# A minibinder against a gammaproteobacterial adenylate cyclase

We start with a 67-residue minibinder made of two helices and a tail. The helices lie across an exposed stretch of the target, an adenylate cyclase from Gammaproteobacteria, while the tail reaches in among its strands.

Target: MHEHFRGKYEVELKFRIQDISAFRENLFSHHPESFVFENKENDIYYDSAEKALGRQNISMLLRRMAPSGIKLWIVKGPRTGRCEAVNIESCDMTDSMLKTLGFLPIFEVNKTRSIYFLDRFHITLDYIESLGHFVEISCMTEEEAELDILGEHCQDCALRLGLQMSNIETRSYRQLLGY

Starting binder: MKSLKEQMLEQNEQAFEEFFKFLKEAKKRGVSKETLEEFRDFFRQYQNDFFREFMKLTGEFFLIPSD

Predicted structure:
């Protein structure tokens, strides 16, 4: 497994951005590895009717990406930063199995995302029609104990890329969209 | 000598740089918004084809679970 995809924990900083084109030009001056360009991501979140996962600080979703065709089953939580994913072959079959287990689709998030790698960091350029543009800086680790120091490293990376901490957004897209 | 993986990644970086230089120049020359979007659509498809082949060759899977 590629180093960028290794780990059970993720540190993530989200920034609101007004001029995505200027940010992209600055990012490219650092010669990042380009990975995914402007894929549409459809995320469907699942929970029980009683919201049992949410009460335990767990999020479960299926992500499908186009035109790449990448499909993921993602589980986040219950501990802060805990995040696991696996490639799946069929979102439709997985959806059917989740429904059999008593889970229901509770909301969805749609975004356009580009993904770049710079050193160990993942840089995503996101657009959500009702919210606008965002940049996320993240990295993964196997060690929960590293989350605090990796958070500092993500801040340093963001500052190096010209992002301002005053534009940080602490809410998830789910929260921003009212779910 | 560079590996095939390294050569593919370098080609992709060059393609990105040249594409965005091209878009910037096209915009300066007054190319319409609709035509600029057609150029982006072409590049988007090219990039996704590149990553599909890259993953086949390397056996790598894409597992970025970021929000």
């Amino acid at each position: 497994m590629h180093e960028h995809f290794r780990g059970k924990y993720e540190v993530e900083l989200k920034f609101r951005i007004q001029d995505i084109s200027a940010f992209r030009e600055n990012l490219f001056s650092h010669h990042p590895e380009s990975f995914v360009f402007e894929n549409k991501e459809n995320d469907i979140y699942y929970d029980s009717a009683e919201k049992a996962l949410g009460r335990q600080n767990i999020s479960m979703l299926l992500r499908r990406m186009a035109p790449s065709g990448i499909k993921l089953w993602i589980v986040k939580g219950p501990r802060t930063g805990r995040c696991e994913a696996v490639n799946i072959e069929s979102c439709d079959m997985t959806d059917s199995m989740l429904k059999t287990l008593g889970f229901l689709p509770i909301f969805e998030v749609n975004k356009t995302r580009s993904i770049y790698f710079l050193d160990r960091f993942h840089i995503t350029l996101d657009y959500i029609e009702s919210l606008g543009h965002f940049v996320e800086i993240s990295c993964m680790t196997e060690e929960e104990a590293e989350l605090d120091i990796l958070g500092e490293h993500c801040q340093d990376c963001a500052l190096r890329l010209g992002l301002q901490m005053s534009n940080i957004e602490t809410r998830s897209y789910r929260q921003l969209l009212g779910y | 000598m560079k590996s095939l993986k390294e050569q593919m990644l370098e080609q992709n970086e060059q393609a990105f740089e040249e594409f965005f230089k091209f878009l910037k120049e096209a915009k300066k020359r007054g190319v319409s918004k609709e035509t600029l979007e057609e150029f982006r659509d072409f590049f988007r498809q090219y990039q996704n084809d590149f990553f599909r082949e890259f993953m086949k060759l390397t056996g790598e899977f894409f597992l970025i679970p970021s929000d």

The binder's F16, F20, F43 and Q47 gather around target F37. In the tail, F62 and I64 meet hydrophobic side chains, and S66 and D67 enter a polar, charged site.

Nothing here is measured in a lab: structures are modelled, and every effect is called from a computed assessment of the interface. Each round makes substitutions in the best design so far, the incumbent.

## Round 1: F43->S, R44->S and F51->Y

The predicted effect is negative. In the incumbent, F43 and R44 rest against target F37, R44 forms a salt bridge with target E38, and F51 covers target F35 and V36. The variant cannot be placed reliably. Two small serines plausibly leave F37 underpacked, but we cannot separate the three substitutions.

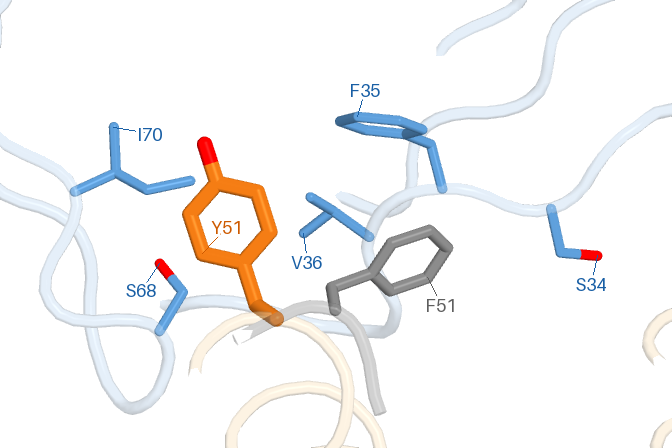
F51->Y near target F35, V36 and I70, with the variant laid onto the earlier pose; the old side chain is gray, the new one orange and target residues blue. The close-ups each come from a single predicted structure, whose polar contacts are dashed; the text counts only contacts that most of the models share.

## Round 2: E13->Q

The calculation favors this substitution. On the first helix, E13 only grazes target H31, whereas glutamine settles against target P32 and hydrogen-bonds to both the backbone and side chain of S34. The neutral amide can donate hydrogen bonds, which probably suits this strand edge better than a carboxylate. Q13 is carried forward.

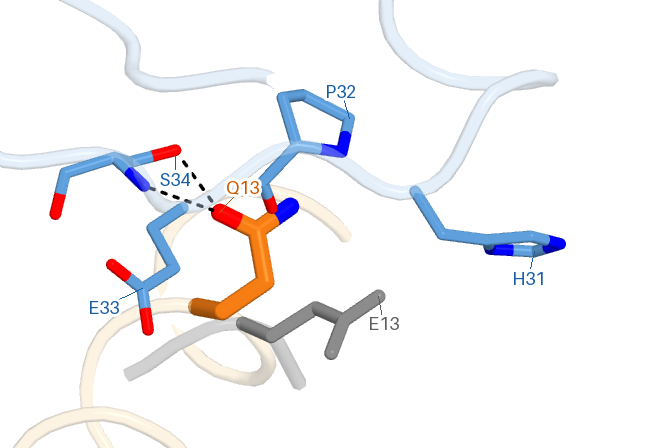
E13->Q beside target H31, P32, E33 and S34.

## Round 3: F62->Y

This substitution is disfavored by the calculation. Either ring sits among target F5, F35, M65, I70 and I115, and the backbone bond to N87 survives, though binder I64 loses its backbone bond to target R63. A hydroxyl may be awkward in such nonpolar surroundings, but the nearly unchanged contacts explain little. F62 stays.

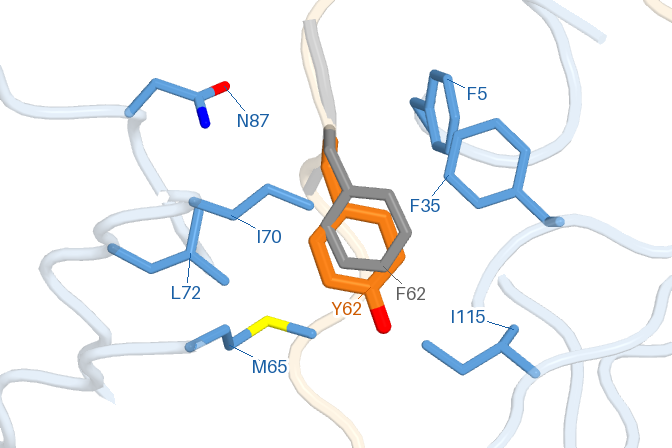
F62->Y among target F5, F35, M65, I70 and I115.

## Round 4: F51->M

The predicted effect is neutral. From the second helix, phenylalanine touches target F35, S68 and I70, while methionine keeps only F35. A flexible hydrophobic chain apparently serves about as well as the ring, and the incumbent stands.

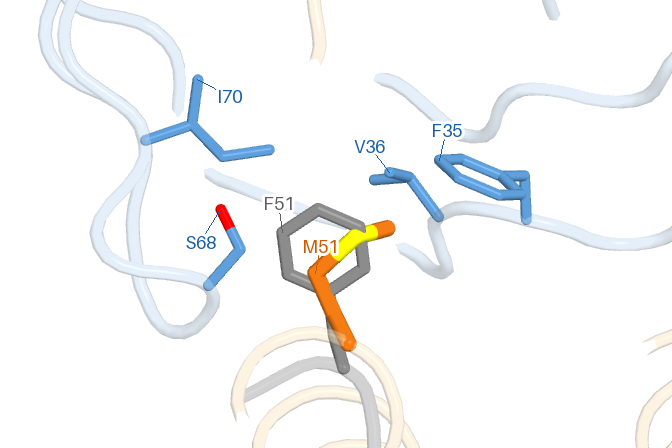
F51->M with target F35, V36, S68 and I70.

## Round 5: L9->S and F43->I

The calculation strongly disfavors this pair. L9 has only a glancing contact with target E33, and F43 leans on target F37; after the substitutions, the model finds no dependable placement. Both poorly placed variants so far lack F43, which hints that its ring matters, although neither tests it alone. The pair is dropped.

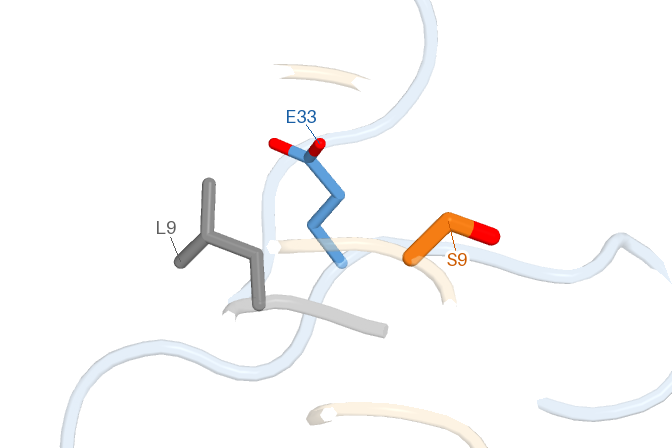
L9->S near target E33, with the variant laid onto the earlier pose.

## Round 6: R44->N

Here the predicted effect is negative. Arginine lies along target F37 and E38 and pairs with the latter's charge. The shorter, neutral asparagine touches only target P67, and binder K24 also loses its salt bridge to target E25. Reach and positive charge both seem useful here, so R44 remains.

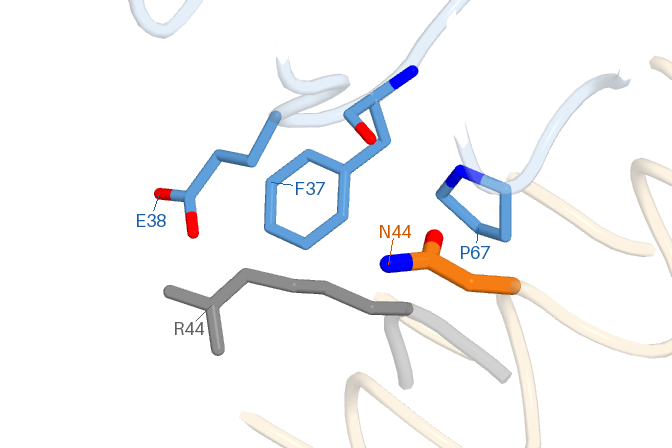
R44->N with target F37, E38 and P67.

## Round 7: N48->A and P65->A

Together these are favored by the calculation. A48 stays against target P67 but gives up asparagine's hydrogen bond to the S68 backbone. In the tail, A65 keeps target I74 and the backbone bond to K76, while leaving C83 and M140.

Lost contacts hardly explain a gain. Alanine may stabilize the helix at position 48, or removing proline may let the tail adjust. Both substitutions join the incumbent.

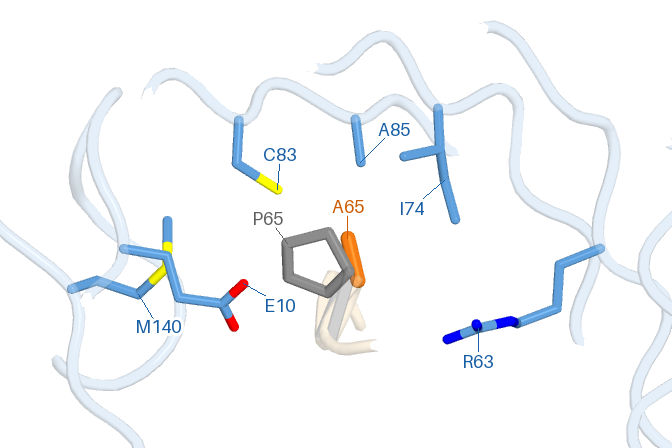
P65->A near target I74, C83 and M140.

## Round 8: F20->Y and Q47->F

The predicted effect is positive. Y20 preserves the ring's contacts with target R24, F28 and F37 and adds a hydrogen bond to E38. F47 puts an aromatic ring against target F37, where glutamine was. Either the new polar contact or the more hydrophobic cover could help, and both are kept.

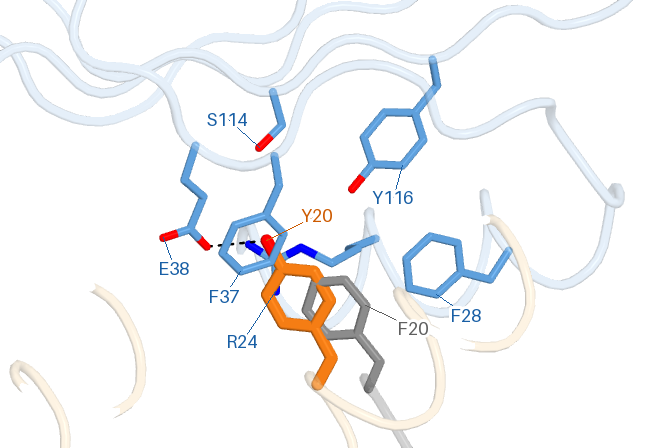
F20->Y with target R24, F28, F37 and E38.

## Round 9: I64->Y

The calculation shows no clear preference. Isoleucine nestles among target F5, I115, F117 and H122. Tyrosine leaves F117, reaches R113 and T124, and hydrogen-bonds to S138, while the neighboring binder S66 changes partners. The new contacts bring no net benefit, and I64 stays.

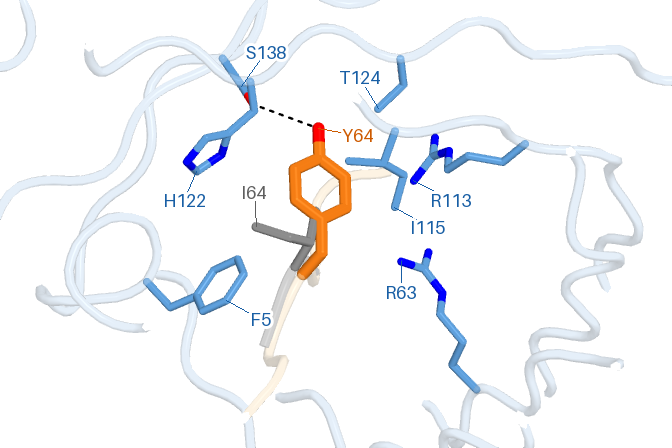
I64->Y among target F5, R113, I115, H122, T124 and S138.

## Round 10: F62->Y and S66->H

This pair leaves the prediction essentially level. Y62 occupies much the same hydrophobic pocket as before. H66 keeps serine's backbone bonds to target R63 and R113, forms side-chain hydrogen bonds with target E10, E12 and H122, and fills space beside S138 and M140. Since Y62 alone was disfavored, histidine may be offsetting a cost, though the background has changed. Neither is adopted in this round.

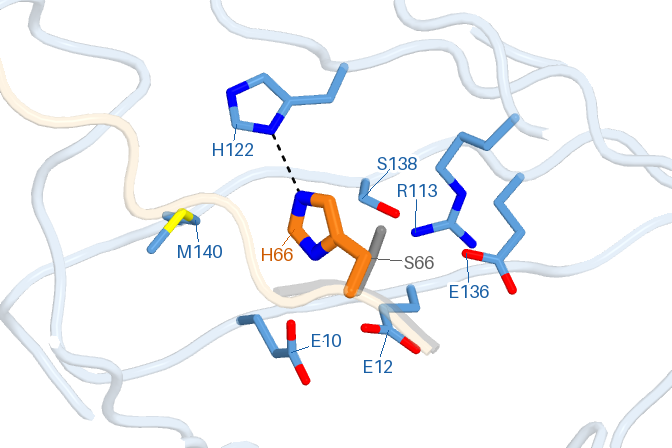
S66->H near target E10, E12, H122, S138 and M140.

## Round 11: Y20->L

The calculation disfavors leucine. It still meets target R24 and F28, but loses both the contact with F37 and the hydrogen bond to E38. An aromatic ring seems better able to span this patch, so we keep Y20.

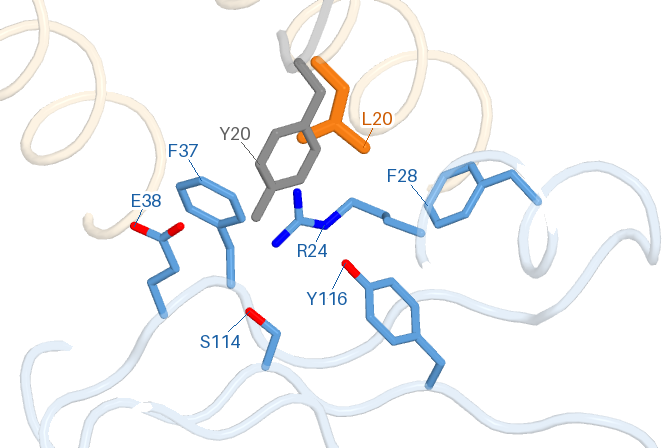
Y20->L with target R24, F28, F37 and E38.

## Round 12: R52->F and D67->G

The predicted effect is strongly negative. R52 hydrogen-bonds to the backbone of target P67 and S68, while phenylalanine finds no lasting partner. The terminal D67 forms a salt bridge with target K14, touches S172 and Y173, and makes a network of backbone bonds; glycine retains only the one to E12. Polar anchors disappear at two sites, and either loss could contribute. The incumbent holds.

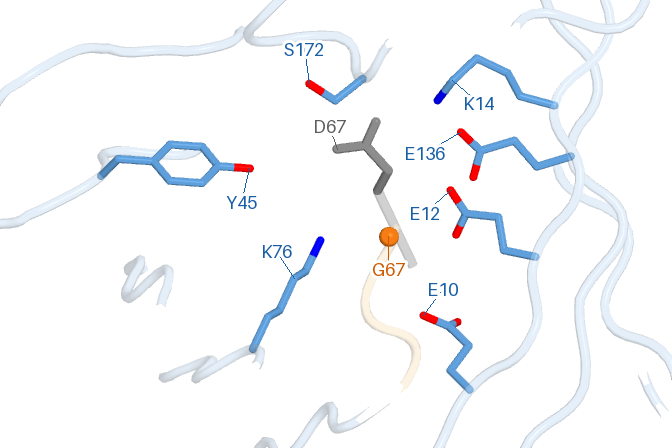
D67->G near target E12, K14 and S172.

## Round 13: L63->F and D67->Q

The predicted effect is roughly neutral, and the binder shifts its pose. L63 lies against target F5, A85 and V86, whereas F63 meets target E10, C83 and M140. Q67 loses the salt bridge and only brushes its surroundings, while binder K5 gains a salt bridge to target E3. Aspartate is thus not indispensable, perhaps because the new pose compensates. Neither substitution is kept.

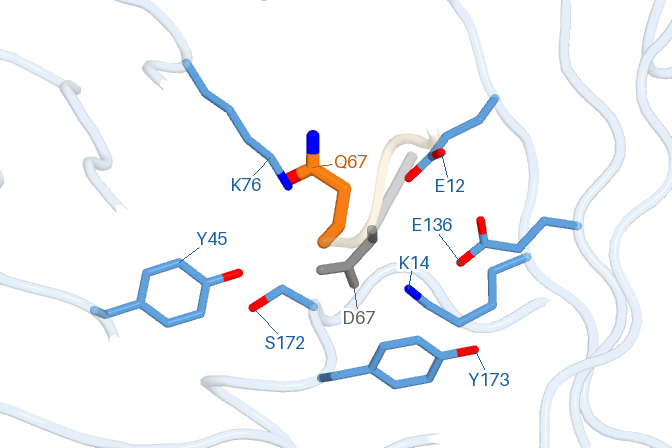
D67->Q near target E12, K14, K76, S172 and Y173.

## Round 14: F16->V, R52->Q and F61->K

This combination is favored by the calculation. V16 keeps target S34 and F37 but lets go of V36 and Y116. Q52 preserves arginine's hydrogen bonds to the backbone of target P67 and S68. K61 gives up phenylalanine's contact with target M1 and hardly engages anything.

Elsewhere, binder M55 and F62 gain contact with target F35. Less bulk may let the binder seat differently, but no single substitution can claim the gain. All three go forward.

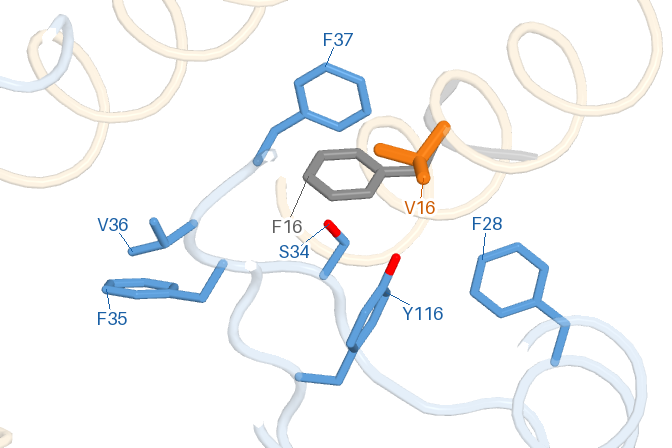
F16->V with target S34, V36, F37 and Y116.

## Round 15: F51->M and S66->H

The predicted effect is positive. M51 retains target F35, V36 and S68, losing I70. Serine's side chain bonds to target E10 and S138; histidine again bonds to target E10, E12 and H122 and nestles against S138 and M140.

Methionine alone was neutral earlier, so histidine's fuller fit is the likelier explanation, although it is never tested alone. Both enter the incumbent.

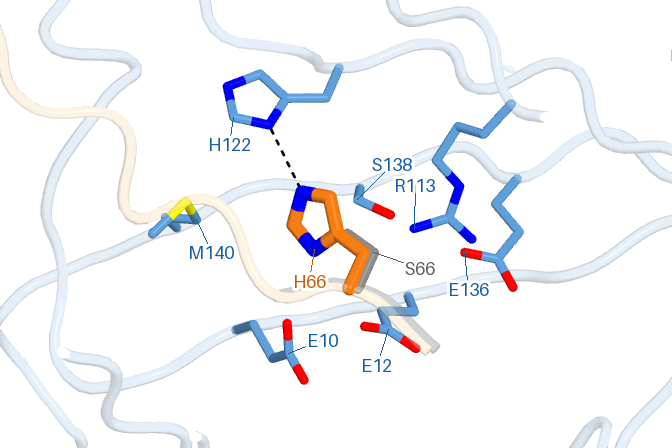
S66->H with target E10, E12, H122, S138 and M140.

## Round 16: F47->Y and I64->Y

These substitutions are strongly disfavored by the calculation. Y47 keeps target F37 and adds contacts along S34, F35 and V36, including hydrogen bonds, while binder N12 loses its bond to the S34 side chain. Y64 keeps target F5 but trades H4, F117, H122 and M140 for R113 and I115.

Y64 was tolerated beside serine, so it may now crowd H66, or Y47 may disturb the bonding at the strand edge. The variant is set aside.

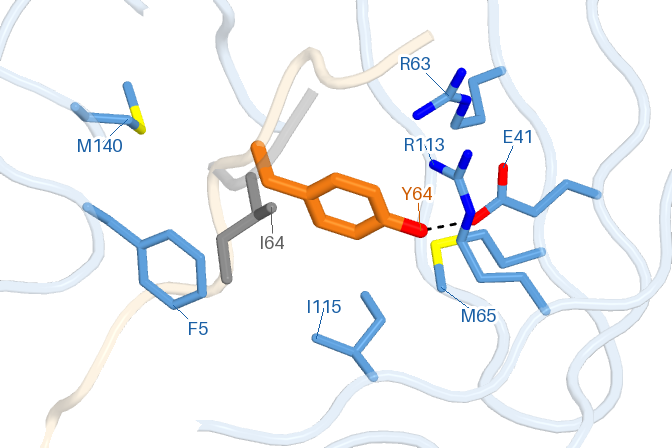
I64->Y near target F5, R113, I115 and M140.

## Round 17: M55->A and H66->W

The predicted effect is negative. Alanine loses methionine's contact with target I70. Tryptophan gives up histidine's hydrogen bonds and only skims target E10, R63, K76 and M140. The indole may be too large for this polar site, though the loss at position 55 could also matter. The incumbent is unchanged.

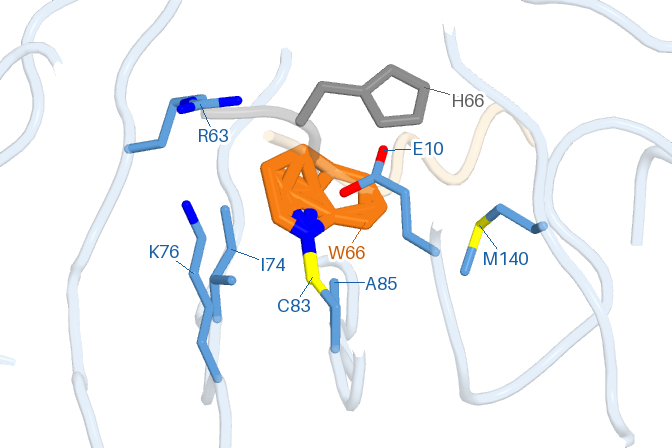
H66->W near target E10, R63, K76 and M140.

## The final design

The best design comes from round 15. The calculation favors it strongly over the start and models its interface with confidence. It carries E13->Q, F16->V, F20->Y, Q47->F, N48->A, F51->M, R52->Q, F61->K, P65->A and S66->H.

Final binder: MKSLKEQMLEQNQQAVEEFYKFLKEAKKRGVSKETLEEFRDFFRQYFADFMQEFMKLTGEKFLIAHD

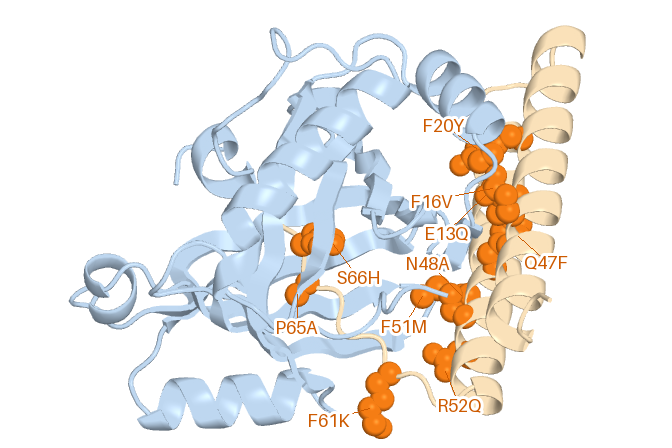
The whole final complex, with the target pale blue, the binder pale orange and side chains that differ from the start as orange spheres.

## What this target wants

On the helices, the predictions favor hydrophobic cover around target F37, with rings at binder positions 20 and 47, and probably 43. They favor Y20 and the long, positive R44 facing target E38, and a neutral amide at position 13 for target S34. Position 51 accepts either methionine or phenylalanine against target F35, and position 52 suits a hydrogen-bond donor for the target backbone near S68.

In the tail, the preferred design places F62 and I64 in hydrophobic pockets beside target F5, H66 by the acidic target E10 and E12, and D67 by target K14. Small residues are accommodated at binder positions 16, 48 and 65.

The predictions argue against leucine at position 20, asparagine at 44 and tyrosine at 62. With less certainty, because the substitutions come in groups, they also discourage replacing F43, pairing F52 with G67, pairing A55 with W66, and putting tyrosines at both 47 and 64. Extra contacts alone do not assure a better prediction, and a substitution that is neutral in one design can be part of a gain or a loss in another.